Interviewer: A tryptophan sits on a helix of our target, a two-component response regulator from Methanoregulaceae, with both hydrophobic and charged residues nearby. The starting design is a minibinder of 68 residues.

The target sequence: MSSARILIVEDDDVIASLLEWRVKKLGYEVCGKAANGPDALDLVQNEEPSLVLLDIGLPGTLDGIETARRIRKISKASVVFVTGYSQGEIIDRAKTTYPDGFILKPFGDDDLRVGIELALH

The starting binder: PSAKLDKILMEIVRLIVKIKKRGKKKITDKDVKELSKLKKEAIDEGDEDTSDELQEFISDLIEEYLLN

Computed backbone of the complex, before any changes:
């Protein structure tokens, strides 16, 4: 039985590498990393991930939220936001994409595992 | 696997990003000392089962983004 395939969307490549390492340590496959919305959409099409980890903190915050919205239109992949921010306005806007979850930074491996598992099942 | 370990790893990553933006030739003795301190703190915060993997990961990040 193959592990879930995770796409990471994060504009900073060093931060994306940390997320990838943590996701792999939990036993999931990382099928790609995208630094922007257009690349994320291409990888969703081509790699058919089970779940997309999407950092709300992408430059131009509307772009990250819009990216999630567009992913929903083209894929059944779960979308989980990762955020270092609990501001109501940003969270309320993100909720309009009907995400499968939020993971608040800083988080431990249990928070990440539980967040991914709940979103996938 | 703690929230404290996550914070330390994010500090390491942010410092690597900062040094990368200045250019590889501008790594200072202060940068090296700070990275070494944070790496030690991360290893100390991890458990015995993951300390070798943490050390390898942090070293690979530094090599890939600062030395390569």
């Amino acid at each position: 039985m193959s592990s879930a395939r995770i796409l990471i969307v994060e504009d900073d490549d060093v931060i994306a590498s940390l997320l990838e390492w943590r996701v792999k340590k939990l036993g999931y496959e990382v099928c790609g990393k995208a630094a922007n919305g257009p690349d994320a959409l291409d990888l969703v099409q081509n790699e058919e991930p089970s779940l997309v980890l999407l950092d709300i903190g992408l430059p131009g915050t509307l772009d990250g939220i819009e990216t999630a919205r567009r992913i929903r239109k083209i894929s059944k992949a779960s979308v989980v936001f990762v955020t270092g921010y609990s501001q109501g306005e940003i969270i309320d806007r993100a909720k309009t994409t009907y995400p499968d979850g939020f993971i608040l930074k800083p988080f431990g491996d249990d928070d990440l595992r539980v967040g991914i598992e709940l979103a996938l099942h | 696997p703690s929230a404290k370990l996550d914070k330390i790893l994010m500090e390491i990553v942010r410092l690597i990003v900062k040094i990368k933006k200045r250019g590889k030739k501008k790594i200072t003795d202060k940068d090296v000392k700070e990275l070494s301190k944070l790496k030690k703190e991360a290893i100390d915060e991890g458990d015995e089962d993951t300390s070798d993997e943490l050390q390898e990961f942090i070293s690979d990040l530094i090599e890939e983004y600062l030395l390569n």

What kind of evidence are we discussing?

Designer: Every structure and outcome here is a computed prediction, and none has been checked in the laboratory. Each round mutates the running best and is compared with it.

Interviewer: Round 1 makes D6E in the binder's first helix and L61F in its third. What happens?

Designer: The design ranks lower. One mutation lengthens an acid and the other swaps leucine for an aromatic ring. Neither this variant nor the start has a reliable placement on the target, so contacts cannot explain the difference.

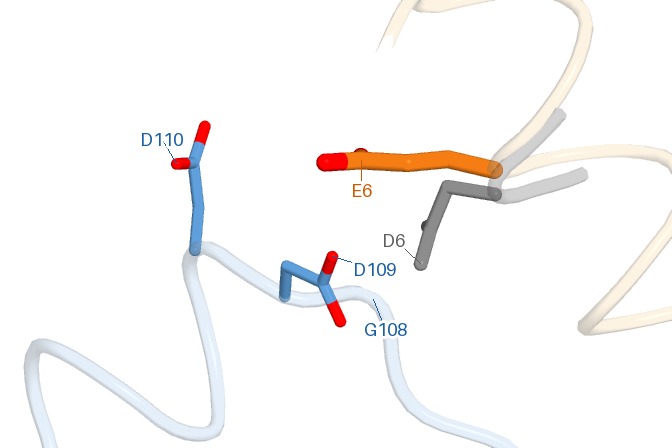
D6E near target G108, D109 and D110, with the old side chain gray, the new one orange and target residues blue. These views use one predicted model apiece and draw its polar contacts as dashes; the discussion ignores those that don't recur across predictions.

Interviewer: Round 2 tries K7P and L9N, both in helix 1.

Designer: Predicted affinity decreases. There is no trustworthy interface to inspect, but proline tends to break helices and asparagine removes a hydrophobic side chain, so either might unsettle the fold.

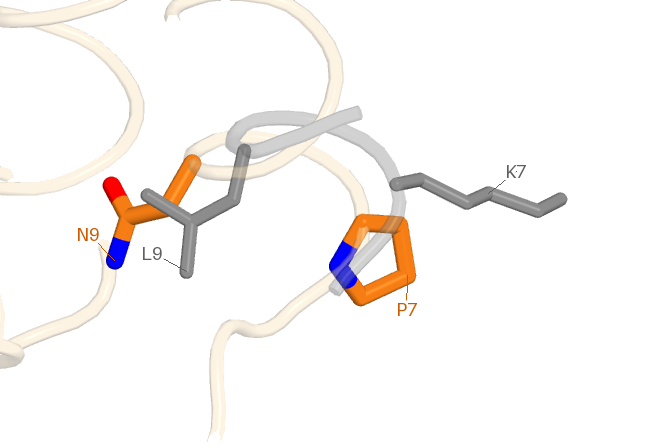
The binder mutations K7P and L9N.

Interviewer: What about L54F and L61I, in helix 3, for round 3?

Designer: Computed binding goes down. Both positions stay hydrophobic while changing shape, but the binder's placement remains uncertain, and I cannot assign the loss to either.

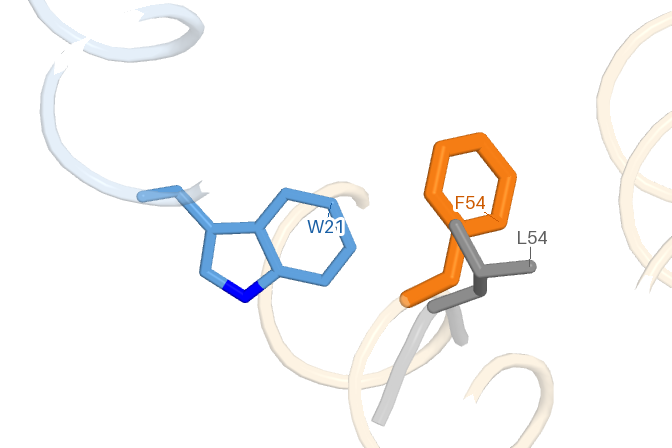
L54F beside target W21.

Interviewer: Round 4 stays on that helix with T50Q and Y65W.

Designer: This is expected to be a weaker binder. Both side chains grow, and still no convincing binding mode emerges to suggest a reason.

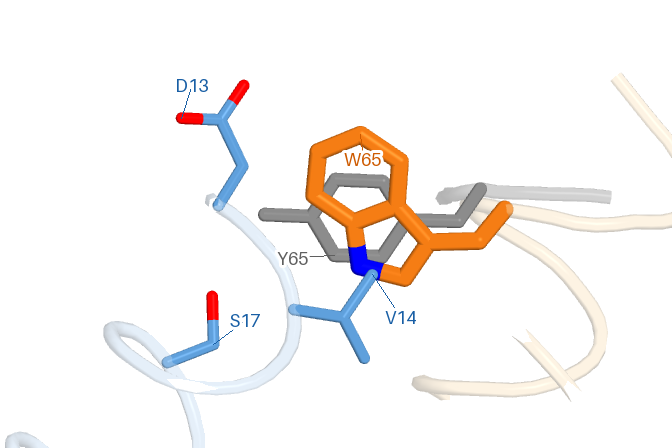
Y65W with target D13, V14 and S17.

Interviewer: Round 5 pairs I16W in helix 1 with F57V in helix 3.

Designer: The pair ranks lower. One helix gains a bulky ring while the other loses one. With the docking unresolved, the cause stays open.

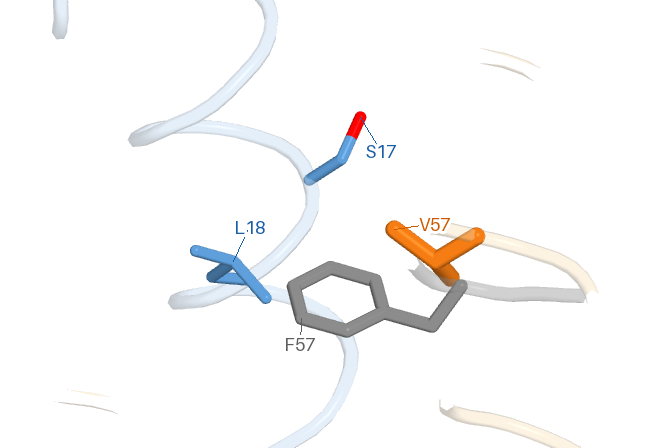
F57V near target S17 and L18.

Interviewer: How do V13A and V17K, in helix 1, fare in round 6?

Designer: Predicted affinity decreases, so the start remains the running best. Replacing these valines with alanine and lysine trims one side chain and adds a positive charge, but there are no dependable contacts to interpret.

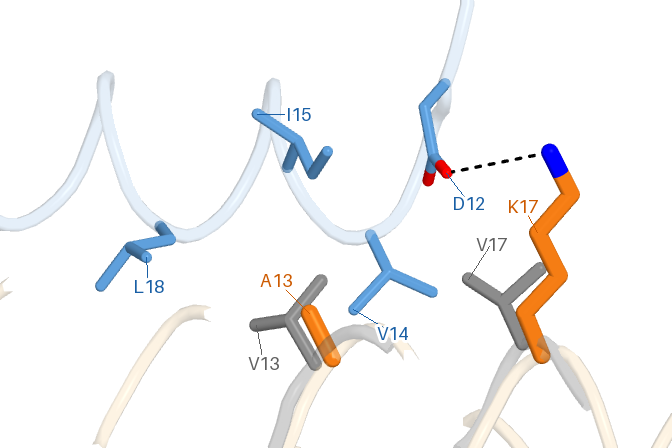
V13A and V17K with target D12, V14, I15 and L18.

Interviewer: Round 7 makes V17S alone.

Designer: It ranks higher and becomes the running best. The binder now has a well-defined placement, in which its S17 hydrogen-bonds to target D12, a loop residue, and rests against target V14. My inference is that a small polar side chain suits this spot, where an acid borders a hydrophobic patch.

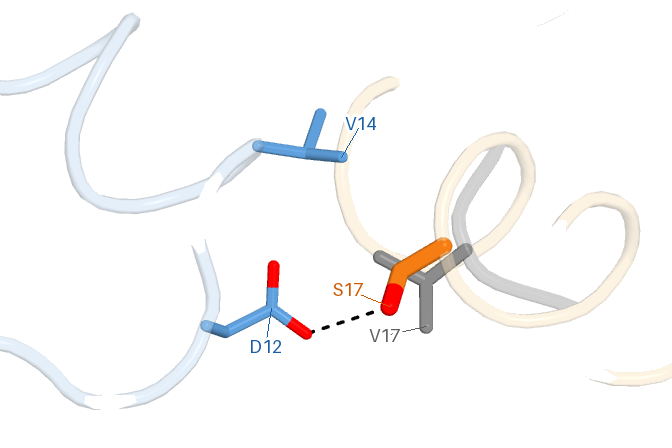
V17S beside target D12 and V14.

Interviewer: Round 8 adds F57W and Y65L, both in helix 3.

Designer: Computed binding goes down sharply. In the running best, binder F57 lies against target S17, L18 and W21. Binder Y65 touches target D13 and V14, and hydrogen-bonds to the target's S17 and D13 backbone. After the mutations, the binder can no longer be placed reliably. Tryptophan may be too bulky, or leucine a poor substitute for a ring.

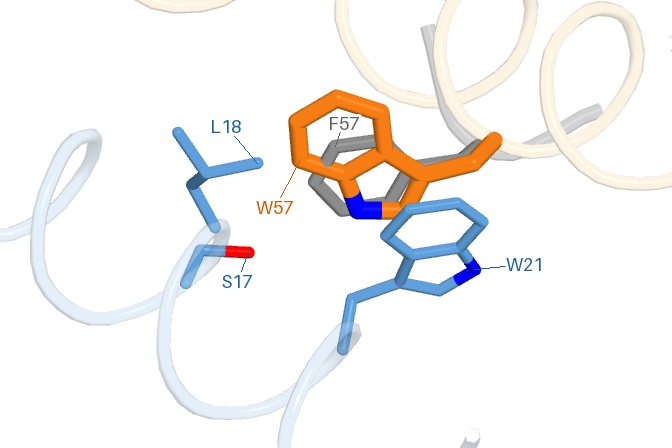
F57W with target S17, L18 and W21.

Interviewer: And A3S with L9Y, in helix 1, for round 9?

Designer: That is expected to be a much weaker binder. Binder A3 only grazes the target loop from P106 to G108, while binder L9 meets target L18. The variant has no settled docking. A larger, more polar tyrosine could disrupt the leucine pairing, though A3S may contribute too.

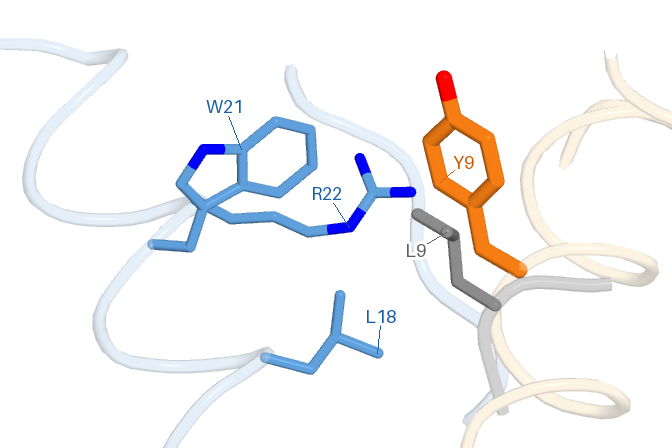
L9Y near target L18, W21 and R22.

Interviewer: Round 10 combines L54F and F57M in helix 3.

Designer: The design ranks far lower. Both original residues lean on the target's tryptophan, W21, and with both replaced the binding mode becomes uncertain. Since the replacements are also hydrophobic, I suspect this patch is sensitive to shape.

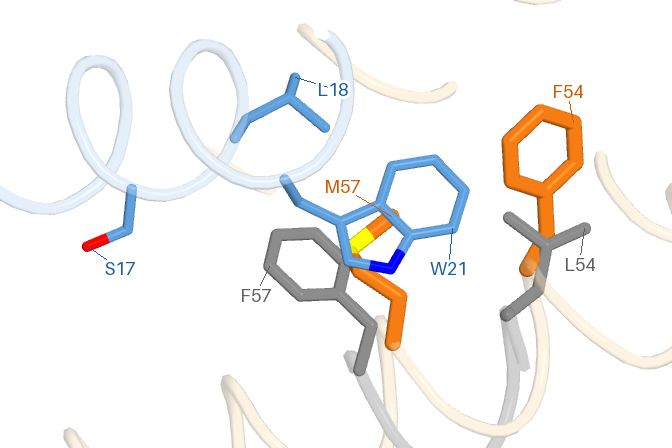
L54F and F57M with target S17, L18 and W21.

Interviewer: Round 11 makes P1S at the binder's N-terminus and Y65F in helix 3.

Designer: Predicted affinity increases greatly, and both mutations carry forward. Binder P1 lies against target D109 and hydrogen-bonds to its backbone, and S1 also bonds to that backbone. Binder F65 gives up tyrosine's hydrogen bonds but sits against target D13, V14 and S17. Elsewhere, binder M10 gains contact with target K105, P106 and F107, while binder D6 loses its hydrogen bond to the F107 backbone. This round alone cannot divide the credit.

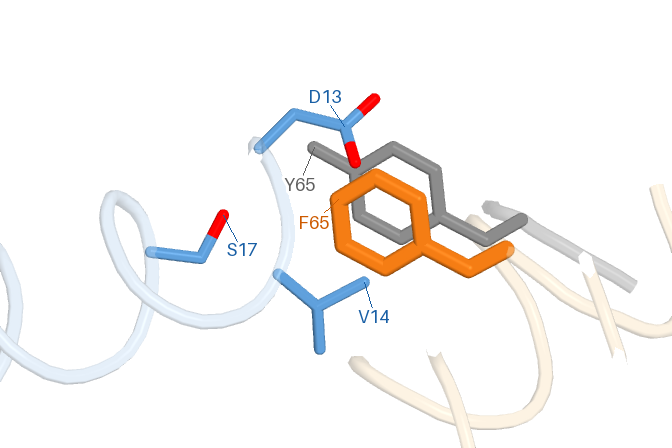
Y65F beside target D13, V14 and S17.

Interviewer: Round 12 makes F65Y, leaving the binder's S1 in place.

Designer: Computed binding goes down, which isolates a preference for phenylalanine. Tyrosine's hydrogen bonds return, and binder D6 regains its bond to target F107 and touches target R22. However, binder M10 loses target P106 and F107. The hydroxyl may hold the binder in a position that costs packing elsewhere. Polar groups must also shed water to pair up, so extra hydrogen bonds need not help.

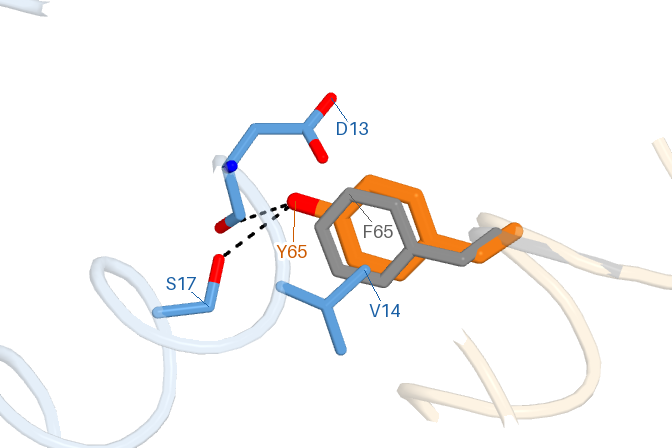
F65Y with target D13, V14 and S17.

Interviewer: What does S17R, in the binder's first helix, do in round 13?

Designer: It ranks much lower. The arginine forms a salt bridge with target D12 and touches target V14 and I15, which looks attractive locally. Binder S2 and D6 gain contacts too, but binder M10 comes away from target K105, P106 and F107. I infer that the long side chain shifts helix 1, whereas serine reaches D12 without displacing that packing.

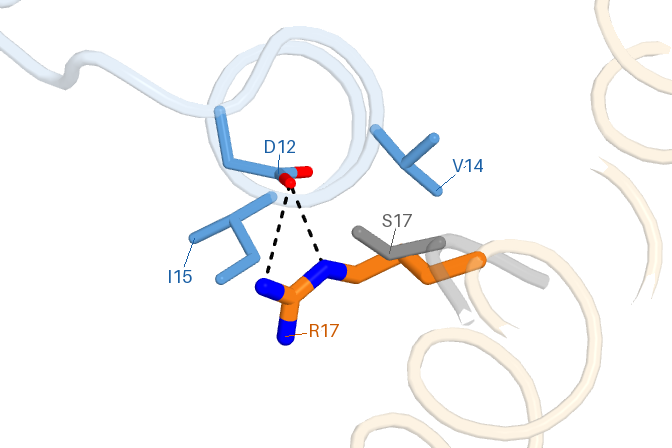
S17R near target D12, V14 and I15.

Interviewer: Round 14 tries E53L and F65R in helix 3.

Designer: Predicted affinity decreases steeply. Leucine cannot make the salt bridge between binder E53 and target K25, and arginine puts a flexible, charged chain where a ring meets target V14. Either could explain why the complex loses its clear arrangement.

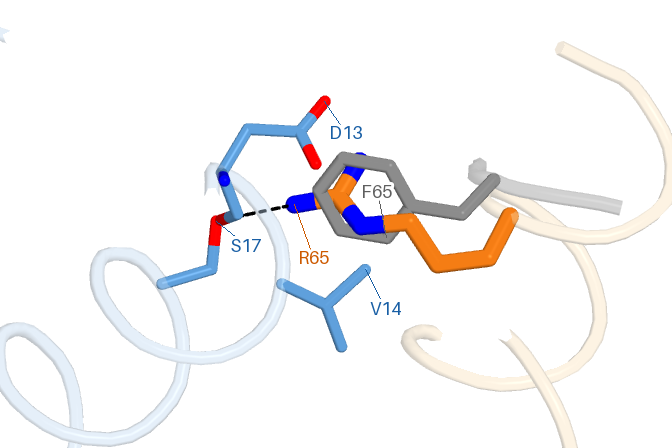
F65R with target D13, V14 and S17.

Interviewer: Round 15 makes E53D and E64K on the same helix.

Designer: This is expected to be a stronger binder, and it becomes the running best. Binder D53 keeps the salt bridge to target K25 with a shorter side chain. Binder E64 has no persistent target contact, and K64 sits near target K33, a like charge that would normally be unfavorable. The contacts do not clearly explain the gain, and neither mutation can claim it alone.

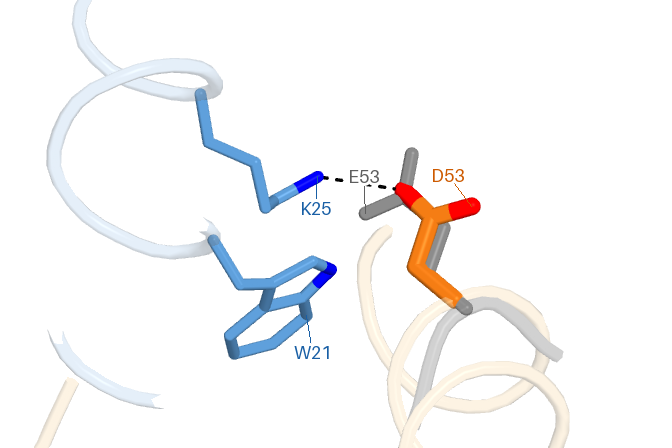
E53D beside target W21 and K25.

Interviewer: In round 16, the binder gets K21T in helix 1 and D53N in helix 3.

Designer: Computed binding goes down a long way. Binder K21 only brushes target D12, and threonine makes no lasting contact. Binder N53 loses the salt bridge to target K25 and just skims target W21. Further off, binder S1 loses its bond to target D109, and binder M10 loses target K105, among other shifts. Asparagine resembles aspartate without the charge, so the missing salt bridge is a plausible cause, though K21T is not ruled out.

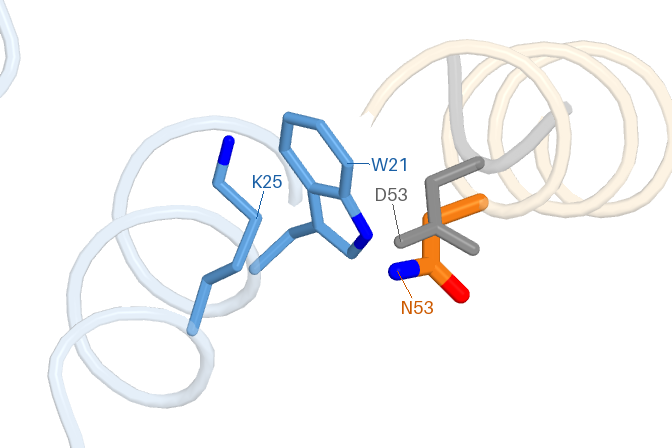
D53N near target W21 and K25.

Interviewer: Round 17 brings Q55D and E63D, in helix 3.

Designer: The design ranks higher, and both mutations are kept. Neither position has a steady partner on the target before or after, although binder M10 now also reaches target I15. The effect may be indirect, since nothing at the mutated sites accounts for it.

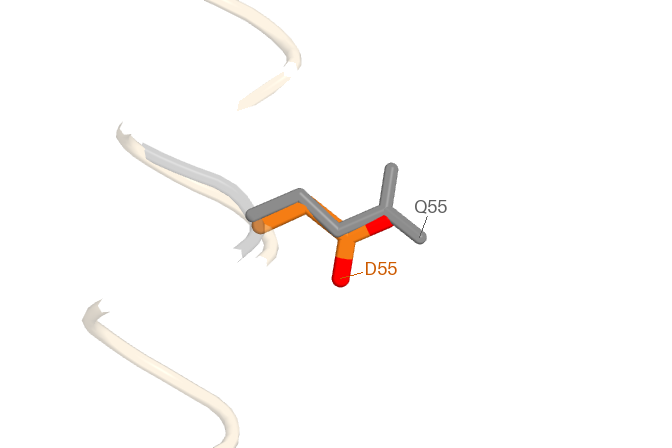
The binder mutation Q55D.

Interviewer: Which design is best overall?

Designer: The one carrying P1S, V17S, E53D, Q55D, E63D, E64K and Y65F. It ranks far higher than the start and has a confidently predicted interface.

Its sequence: SSAKLDKILMEIVRLISKIKKRGKKKITDKDVKELSKLKKEAIDEGDEDTSDDLDEFISDLIDKFLLN

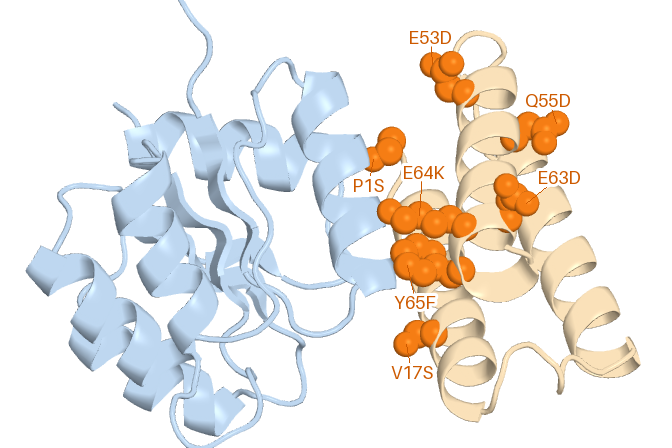
The whole final complex, with the target pale blue, the binder pale orange and side chains that differ from the start as orange spheres.

Interviewer: So what does this target want from a binder?

Designer: The predictions favor a hydrophobic center built from two helices. On helix 1, binder L9, V13 and I16 cover the patch formed by target V14, I15 and L18, while binder M10 reaches target I15 and the loop from K105 to F107. On helix 3, binder L54 and F57 meet target W21. Binder position 65 favors phenylalanine over tyrosine against target D13, V14 and S17.

Around that center, they favor a small polar residue at binder position 17, serine facing target D12, and apparently an acid at 53 facing target K25. Binder D6 and K20 add salt bridges to target R22 and D13 respectively, and binder S1 bonds to the backbone of target D109, though their separate contributions are unknown.

The clearest things to avoid are arginine at binder position 17 and the tyrosine hydroxyl at 65. Each offers an appealing polar contact, yet comes with less M10 packing on the target loop and lower predicted affinity. More tentatively, because those mutations come in pairs, the predictions argue against reshaping binder L9, L54 or F57, removing the ring at 65, or neutralizing the acid at 53.